The site on this halobacterial output domain-containing protein offers exposed strand edges, whose backbone amides and carbonyls need partners, among acidic side chains and a patch of aromatic and aliphatic ones. A binder has to satisfy that backbone and cover the nonpolar surface without stranding charges away from water.

Target: MSTRIALDDWDRVVEELEAFGRGGEVTTDEDAVRLEFGNARVTVTRAGEVRTGMPLHDFEQTGEATLVLDHDAGELTVEGDDGEYTFRRPGG

Starting design, a 67-residue minibinder: GSKSTIKLNEEKLTPEQKRRAKEAIEELKKLKKEKKEKPVKIYLADENGAAARLSFGPNFPLSFQKN

Predicted starting complex, target first:
């Protein structure tokens, strides 16, 4: 089951990202939520930026998008205009 | 609207991952030239267990970088 959130719905974004990051390190401040899972990282900002990275790649998205979180599968999807990017955290 | 960018760390990819990424870039060029909207898909998994799946059309910026 997935939860769909508009990036500009900041209170929901924070709540869902903190839950998604519980198995790793979560840092939340007024303007950003940052998740760390070993060498993988996810940052979402109040301004609407999503940045992810792992040793193999860096991903960045700005502007309007939808986050889709599947907490059971450990997946975070960013749906944008030209495609989608799914991050899967280690350990599911 | 939105803008997305993905940059692959060429020096960190295995030969197979690099080959697949180059194939994906050429496939996107062909689809754009033919004005087709079929998505191109890439899967990247690291040794730590994290992974990324990408599904994108011809206007999605995909490139290599050095780090």
């Amino acid at each position: 089951m997935s939860t769909r959130i508009a990036l500009d719905d900041w209170d929901r974004v924070v709540e869902e990202l903190e839950a998604f990051g519980r198995g790793g390190e979560v840092t939340t401040d007024e303007d950003a939520v940052r998740l760390e899972f070993g060498n993988a990282r996810v940052t979402v900002t109040r301004a609407g930026e999503v940045r992810t990275g792992m040793p193999l790649h860096d991903f960045e998205q700005t502007g309007e998008a939808t986050l889709v979180l599947d907490h059971d599968a450990g997946e975070l999807t960013v749906e944008g205009d030209d495609g989608e990017y799914t991050f899967r955290r280690p350990g599911g | 609207g939105s803008k997305s960018t993905i940059k692959l760390n060429e020096e960190k990819l295995t030969p197979e991952q690099k080959r697949r990424a180059k194939e994906a870039i050429e496939e996107l060029k062909k689809l754009k030239k033919e004005k087709k909207e079929k998505p191109v898909k890439i899967y990247l998994a690291d040794e730590n267990g994290a992974a990324a799946r990408l599904s994108f059309g011809p206007n999605f910026p995909l490139s290599f970088q050095k780090n």

All structures and binding changes here are computed from predicted interfaces, and none is measured. The binder's first strand pairs with the target from L56 to E64, and its third strand pairs with the stretch from D82 to R88. Each mutant is compared with the template, the best design so far. Mutations always refer to the binder.

S55R changes a third-strand serine whose backbone pairs with target E84. Checked in silico, it looks like a wash. The arginine keeps the pairing and lies against E84 without forming a salt bridge, which apparently adds little.

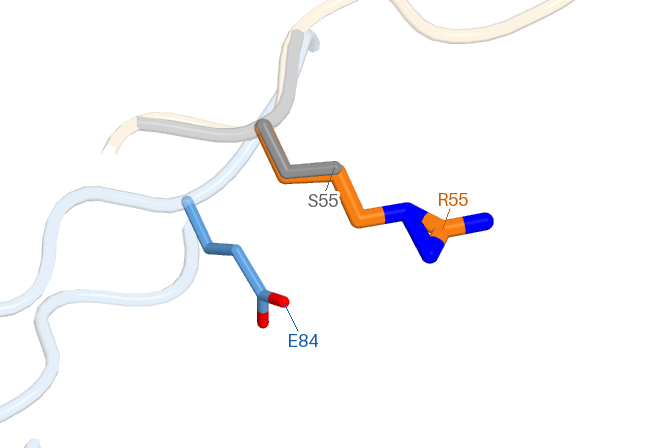
S55R beside target E84, with the old side chain in gray, the new one in orange and target residues in blue. Dashes in these pictures mark polar contacts in a single prediction; the text goes by what most predictions agree on, which may be fewer bonds.

I6L alters a first-strand side chain resting on target F59 and Y85. This mutant is expected to bind on a par with the template. Leucine keeps F59 and exchanges Y85 for H57, probably an even trade of surface.

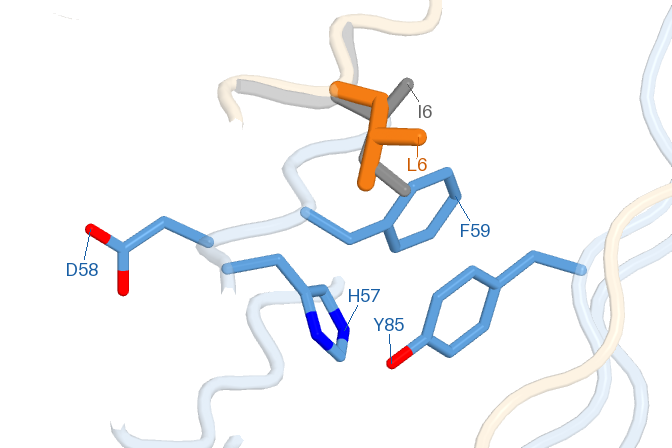
I6L with target H57, D58, F59 and Y85.

A52H replaces a third-strand methyl group that touches target Y85. With this mutation, the binder is expected to hold the target less strongly. Histidine reaches target M54, H57 and F87 and hydrogen-bonds to the R88 backbone. However, binder Y43, L44 and A50 lose their respective contacts with target R88, H57 and M54, suggesting that the ring displaces its neighbors.

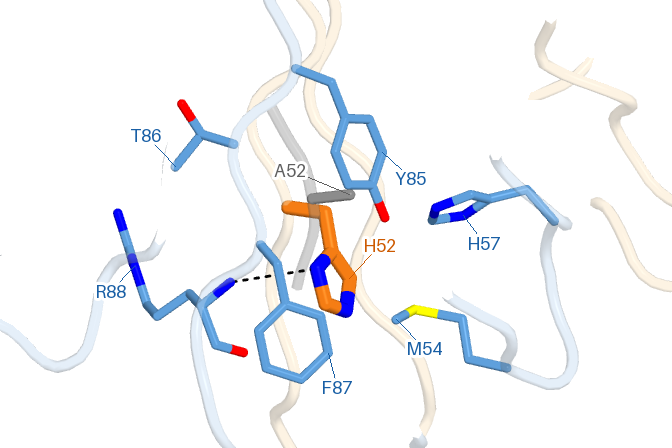
A52H among target M54, H57, Y85, T86, F87 and R88.

K12D reverses the charge of a loop residue lying against target P55 and L56. It leaves an equally good predicted binder. The short aspartate only grazes those residues, while binder N9 settles against P55 and may compensate.

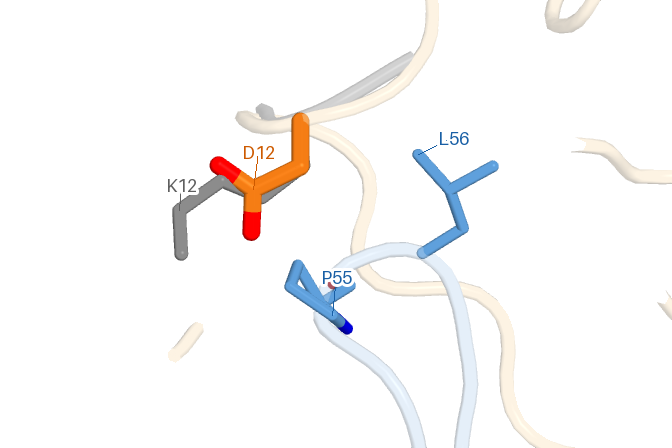
K12D near target P55 and L56.

A52P puts proline in place of the alanine touching target Y85. Computationally, it looks like a downgrade. Proline meets target M54 and H57 instead, but Y43 and L44 again lose their contacts, and binder A51 no longer pairs with the target R88 backbone. The ring probably crowds the site and distorts the strand.

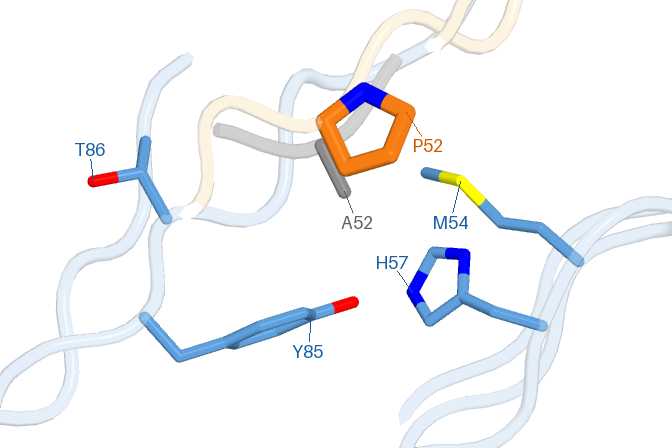
A52P with target M54, H57, Y85 and T86.

D46E lengthens a second-strand side chain that contacts target L56. The mutant is predicted to bind more strongly than the template. Glutamate extends across target M54, P55 and L56 and hydrogen-bonds to the L56 backbone. With the charge unchanged, the extra methylene likely supplies the reach for both packing and bonding. D46E joins the template.

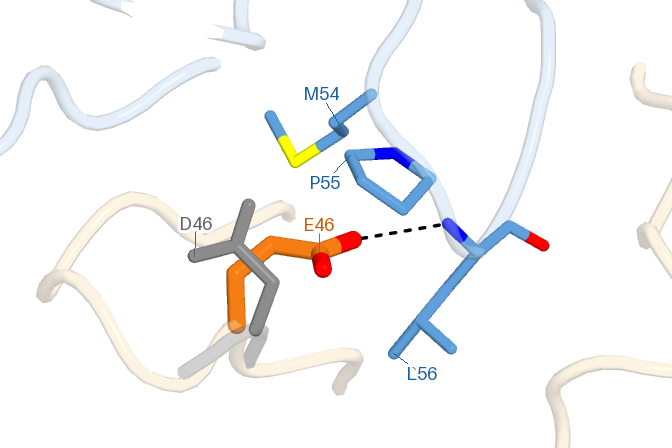
D46E alongside target M54, P55 and L56.

T5V swaps a hydroxyl for a methyl on a first-strand residue paired with the target E60 backbone. So changed, the binder is predicted to grip the target more strongly. Valine preserves the pairing and also leans on E60. Keeping a strand-friendly branched shape while adding nonpolar surface may explain the gain. The template now carries D46E+T5V.

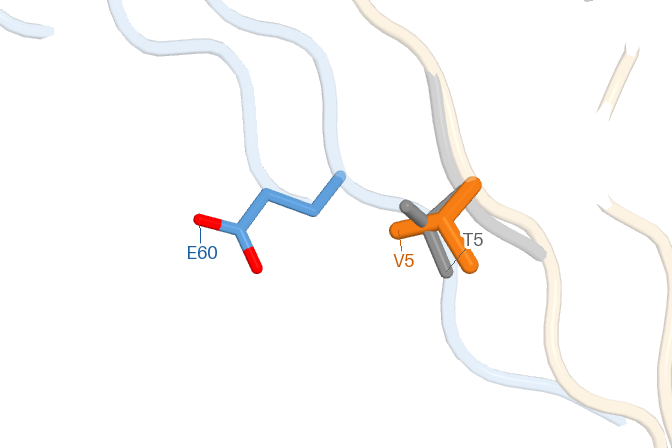
T5V opposite target E60.

L8F enlarges a first-strand residue that only brushes target L56 and H57. It leaves a weaker predicted binder. Phenylalanine makes no closer contact with either, so the interface offers no clear explanation. The ring may fit the binder's own fold poorly.

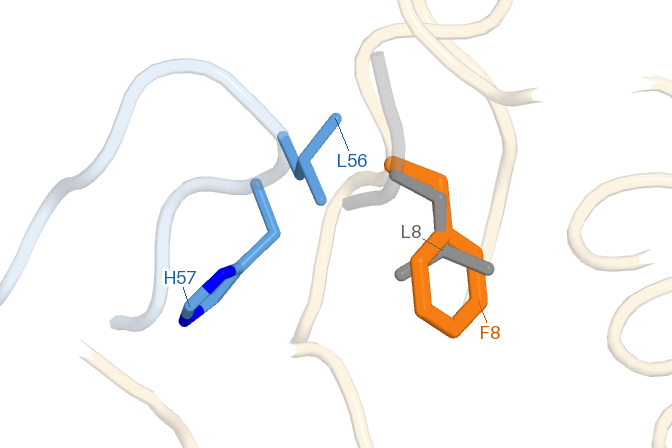
L8F near target L56 and H57.

K3I removes a positive charge from a first-strand residue paired with the target T62 backbone. In the model, it makes no real difference. The pairing survives, and binder V5 loses its side-chain contact with target E60 at no evident cost, so that contact may not be the whole reason valine helps.

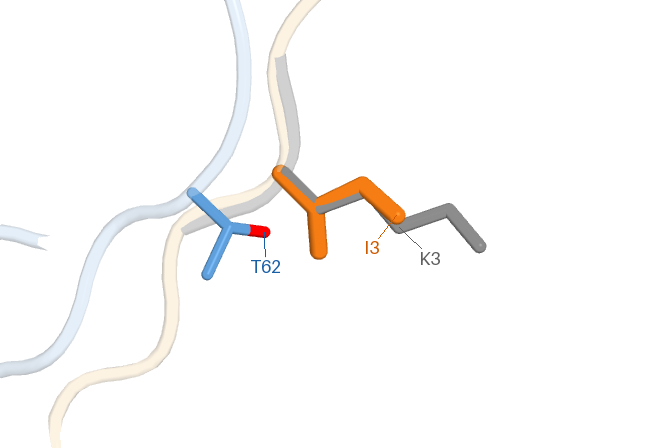
K3I opposite target T62.

F60N replaces a loop phenylalanine that rests against target D82. This mutant has stronger predicted binding than the template. Asparagine hydrogen-bonds to the D82 backbone, and a small amide plausibly suits this acidic loop better than an aromatic ring. The gain may also come from wider adjustments: binder S2 hydrogen-bonds to target Q61, S4 meets target F59 and F56 meets target G83, although V5 comes away from target E60. The template becomes D46E+T5V+F60N.

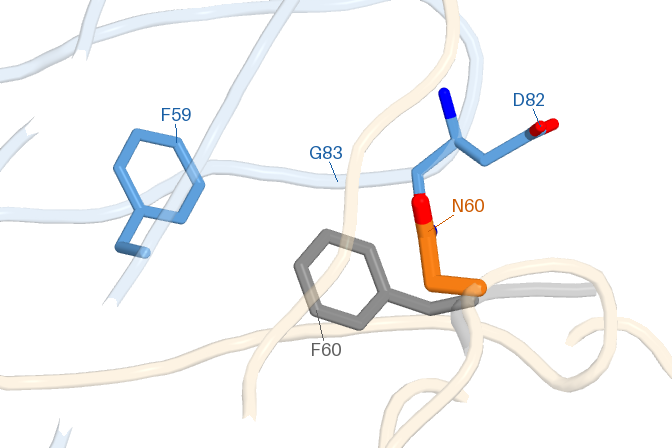
F60N with target F59, D82 and G83.

S55R returns on this template, where the serine still pairs with the target E84 backbone. The binder is now predicted to hold the target far less strongly. Arginine keeps the pairing and forms a salt bridge with E84, and binder I6 gains contact with target Y85, so the contacts do not explain the drop. The same mutation looks neutral on the starting design, which suggests that its effect depends on the surrounding sequence.

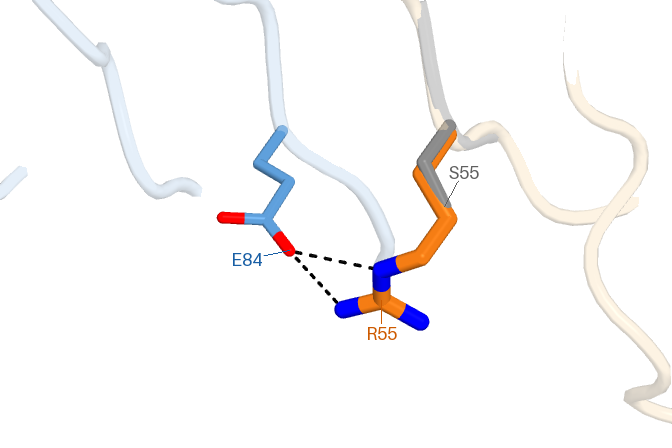
S55R on the updated template, beside target E84.

N48Y changes a loop asparagine that hydrogen-bonds to target N39. It leaves the binder weaker in the prediction. Tyrosine forms a backbone bond with target G91, binder E47 takes over N39, and E46 bonds to target H57. Meanwhile E46 leaves target P55 and S2 loses target Q61. The rearrangement seems to cost more than it returns.

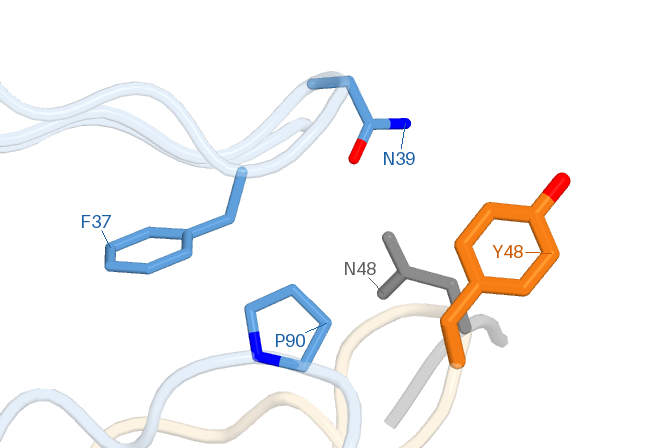
N48Y with target F37, N39 and P90.

G57K adds a side chain just beyond the third strand, where glycine pairs with the target D82 backbone. Checked in silico, it looks like a step down. The pairing remains, but lysine finds no salt bridge with target D81 or D82. The loop may need a backbone conformation that glycine adopts more easily.

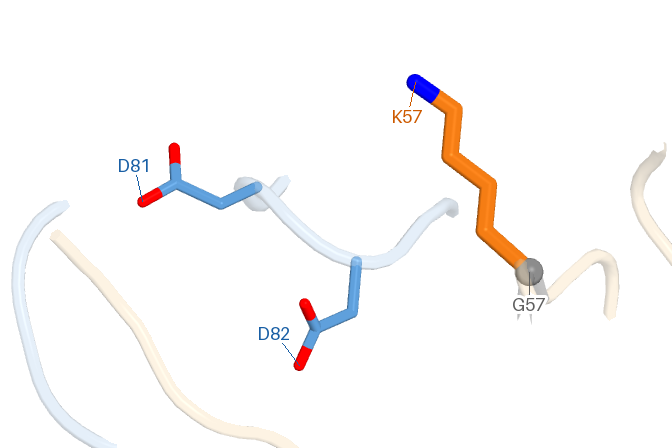
G57K near target D81 and D82.

K3R keeps the positive charge on the residue paired with target T62. Its computed binding about matches the template's. Arginine makes the same backbone contact as lysine and isoleucine, suggesting that the main chain does the work here.

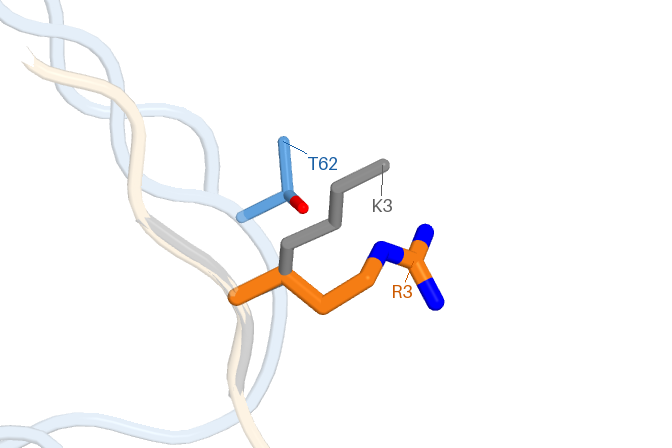
K3R opposite target T62.

N9K replaces a first-strand asparagine that hydrogen-bonds to the target P55 backbone and both pairs with and rests on L56. With this mutation, modelled binding is weaker. Lysine retains L56, trades the P55 bond for one to the M54 backbone, touches H57 and forms a salt bridge with D58. However, binder Q65 loses its bond to target D58, and S4 comes away from target F59 and Q61. The longer side chain probably disturbs the strand's seating and competes for D58.

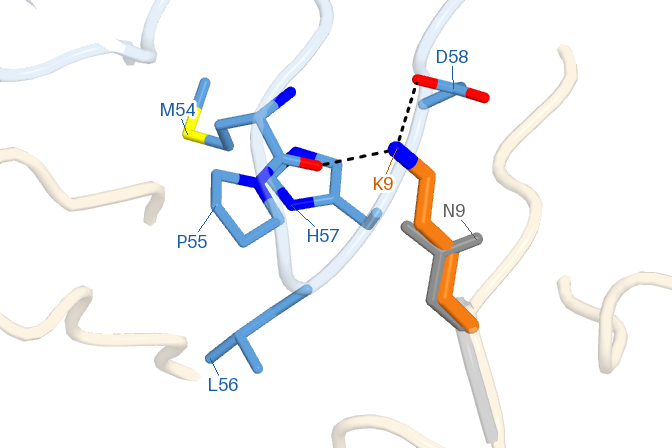
N9K with target M54, P55, L56, H57 and D58.

A52L enlarges the alanine against target Y85 without adding polarity. It leaves a far weaker predicted binder. Leucine touches target H57 and Y85, and binder I6 also reaches Y85, but Y43 and L44 lose target R88 and H57 once more. Histidine, proline and leucine all break these same contacts, pointing to a space too tight for much beyond a methyl group.

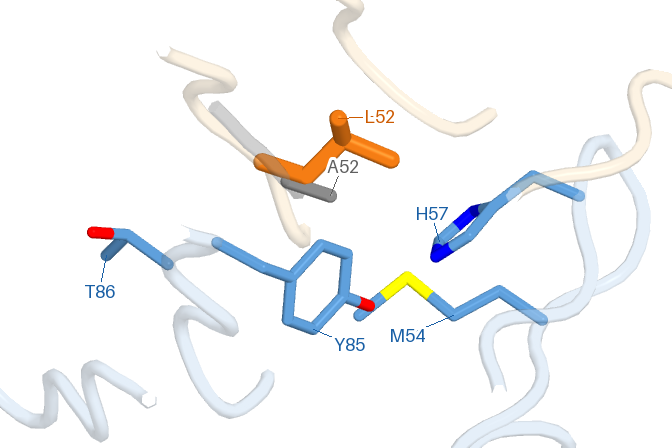
A52L among target M54, H57, Y85 and T86.

The best design is D46E+T5V+F60N, with a confidently modelled interface and far better predicted binding than the start.

Final design: GSKSVIKLNEEKLTPEQKRRAKEAIEELKKLKKEKKEKPVKIYLAEENGAAARLSFGPNNPLSFQKN

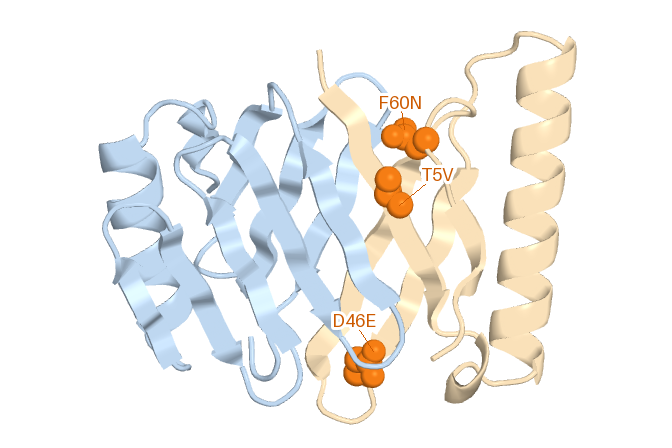
The final complex, with the target in pale blue, the binder in pale orange and the side chains changed from the start as orange spheres.

The predictions favor a binder that pairs along both target edges, through binder G1, K3, V5, K7 and N9 on one side and A51, R53, S55 and G57 on the other. Nonpolar binder residues I6, L54 and F56 cover target F59 and Y85. Position 52 is best left as alanine, preserving the contacts of binder Y43 with target R88 and L44 with target H57.

They also favor valine at binder position 5, glutamate at 46 to reach the target's M54 to L56 stretch, and asparagine at 60 to bond to the target D82 backbone. Asparagine at 9 and 48, leucine at 8, serine at 55 and glycine at 57 are worth keeping, while positions 3, 6 and 12 tolerate the substitutions tried. The changes to avoid are bulk or proline at 52, aromatic rings at 8 and 48, and new positive charges at 9, 55 and 57. Although this surface is acidic, no added lysine or arginine improves predicted binding, even when it forms a salt bridge.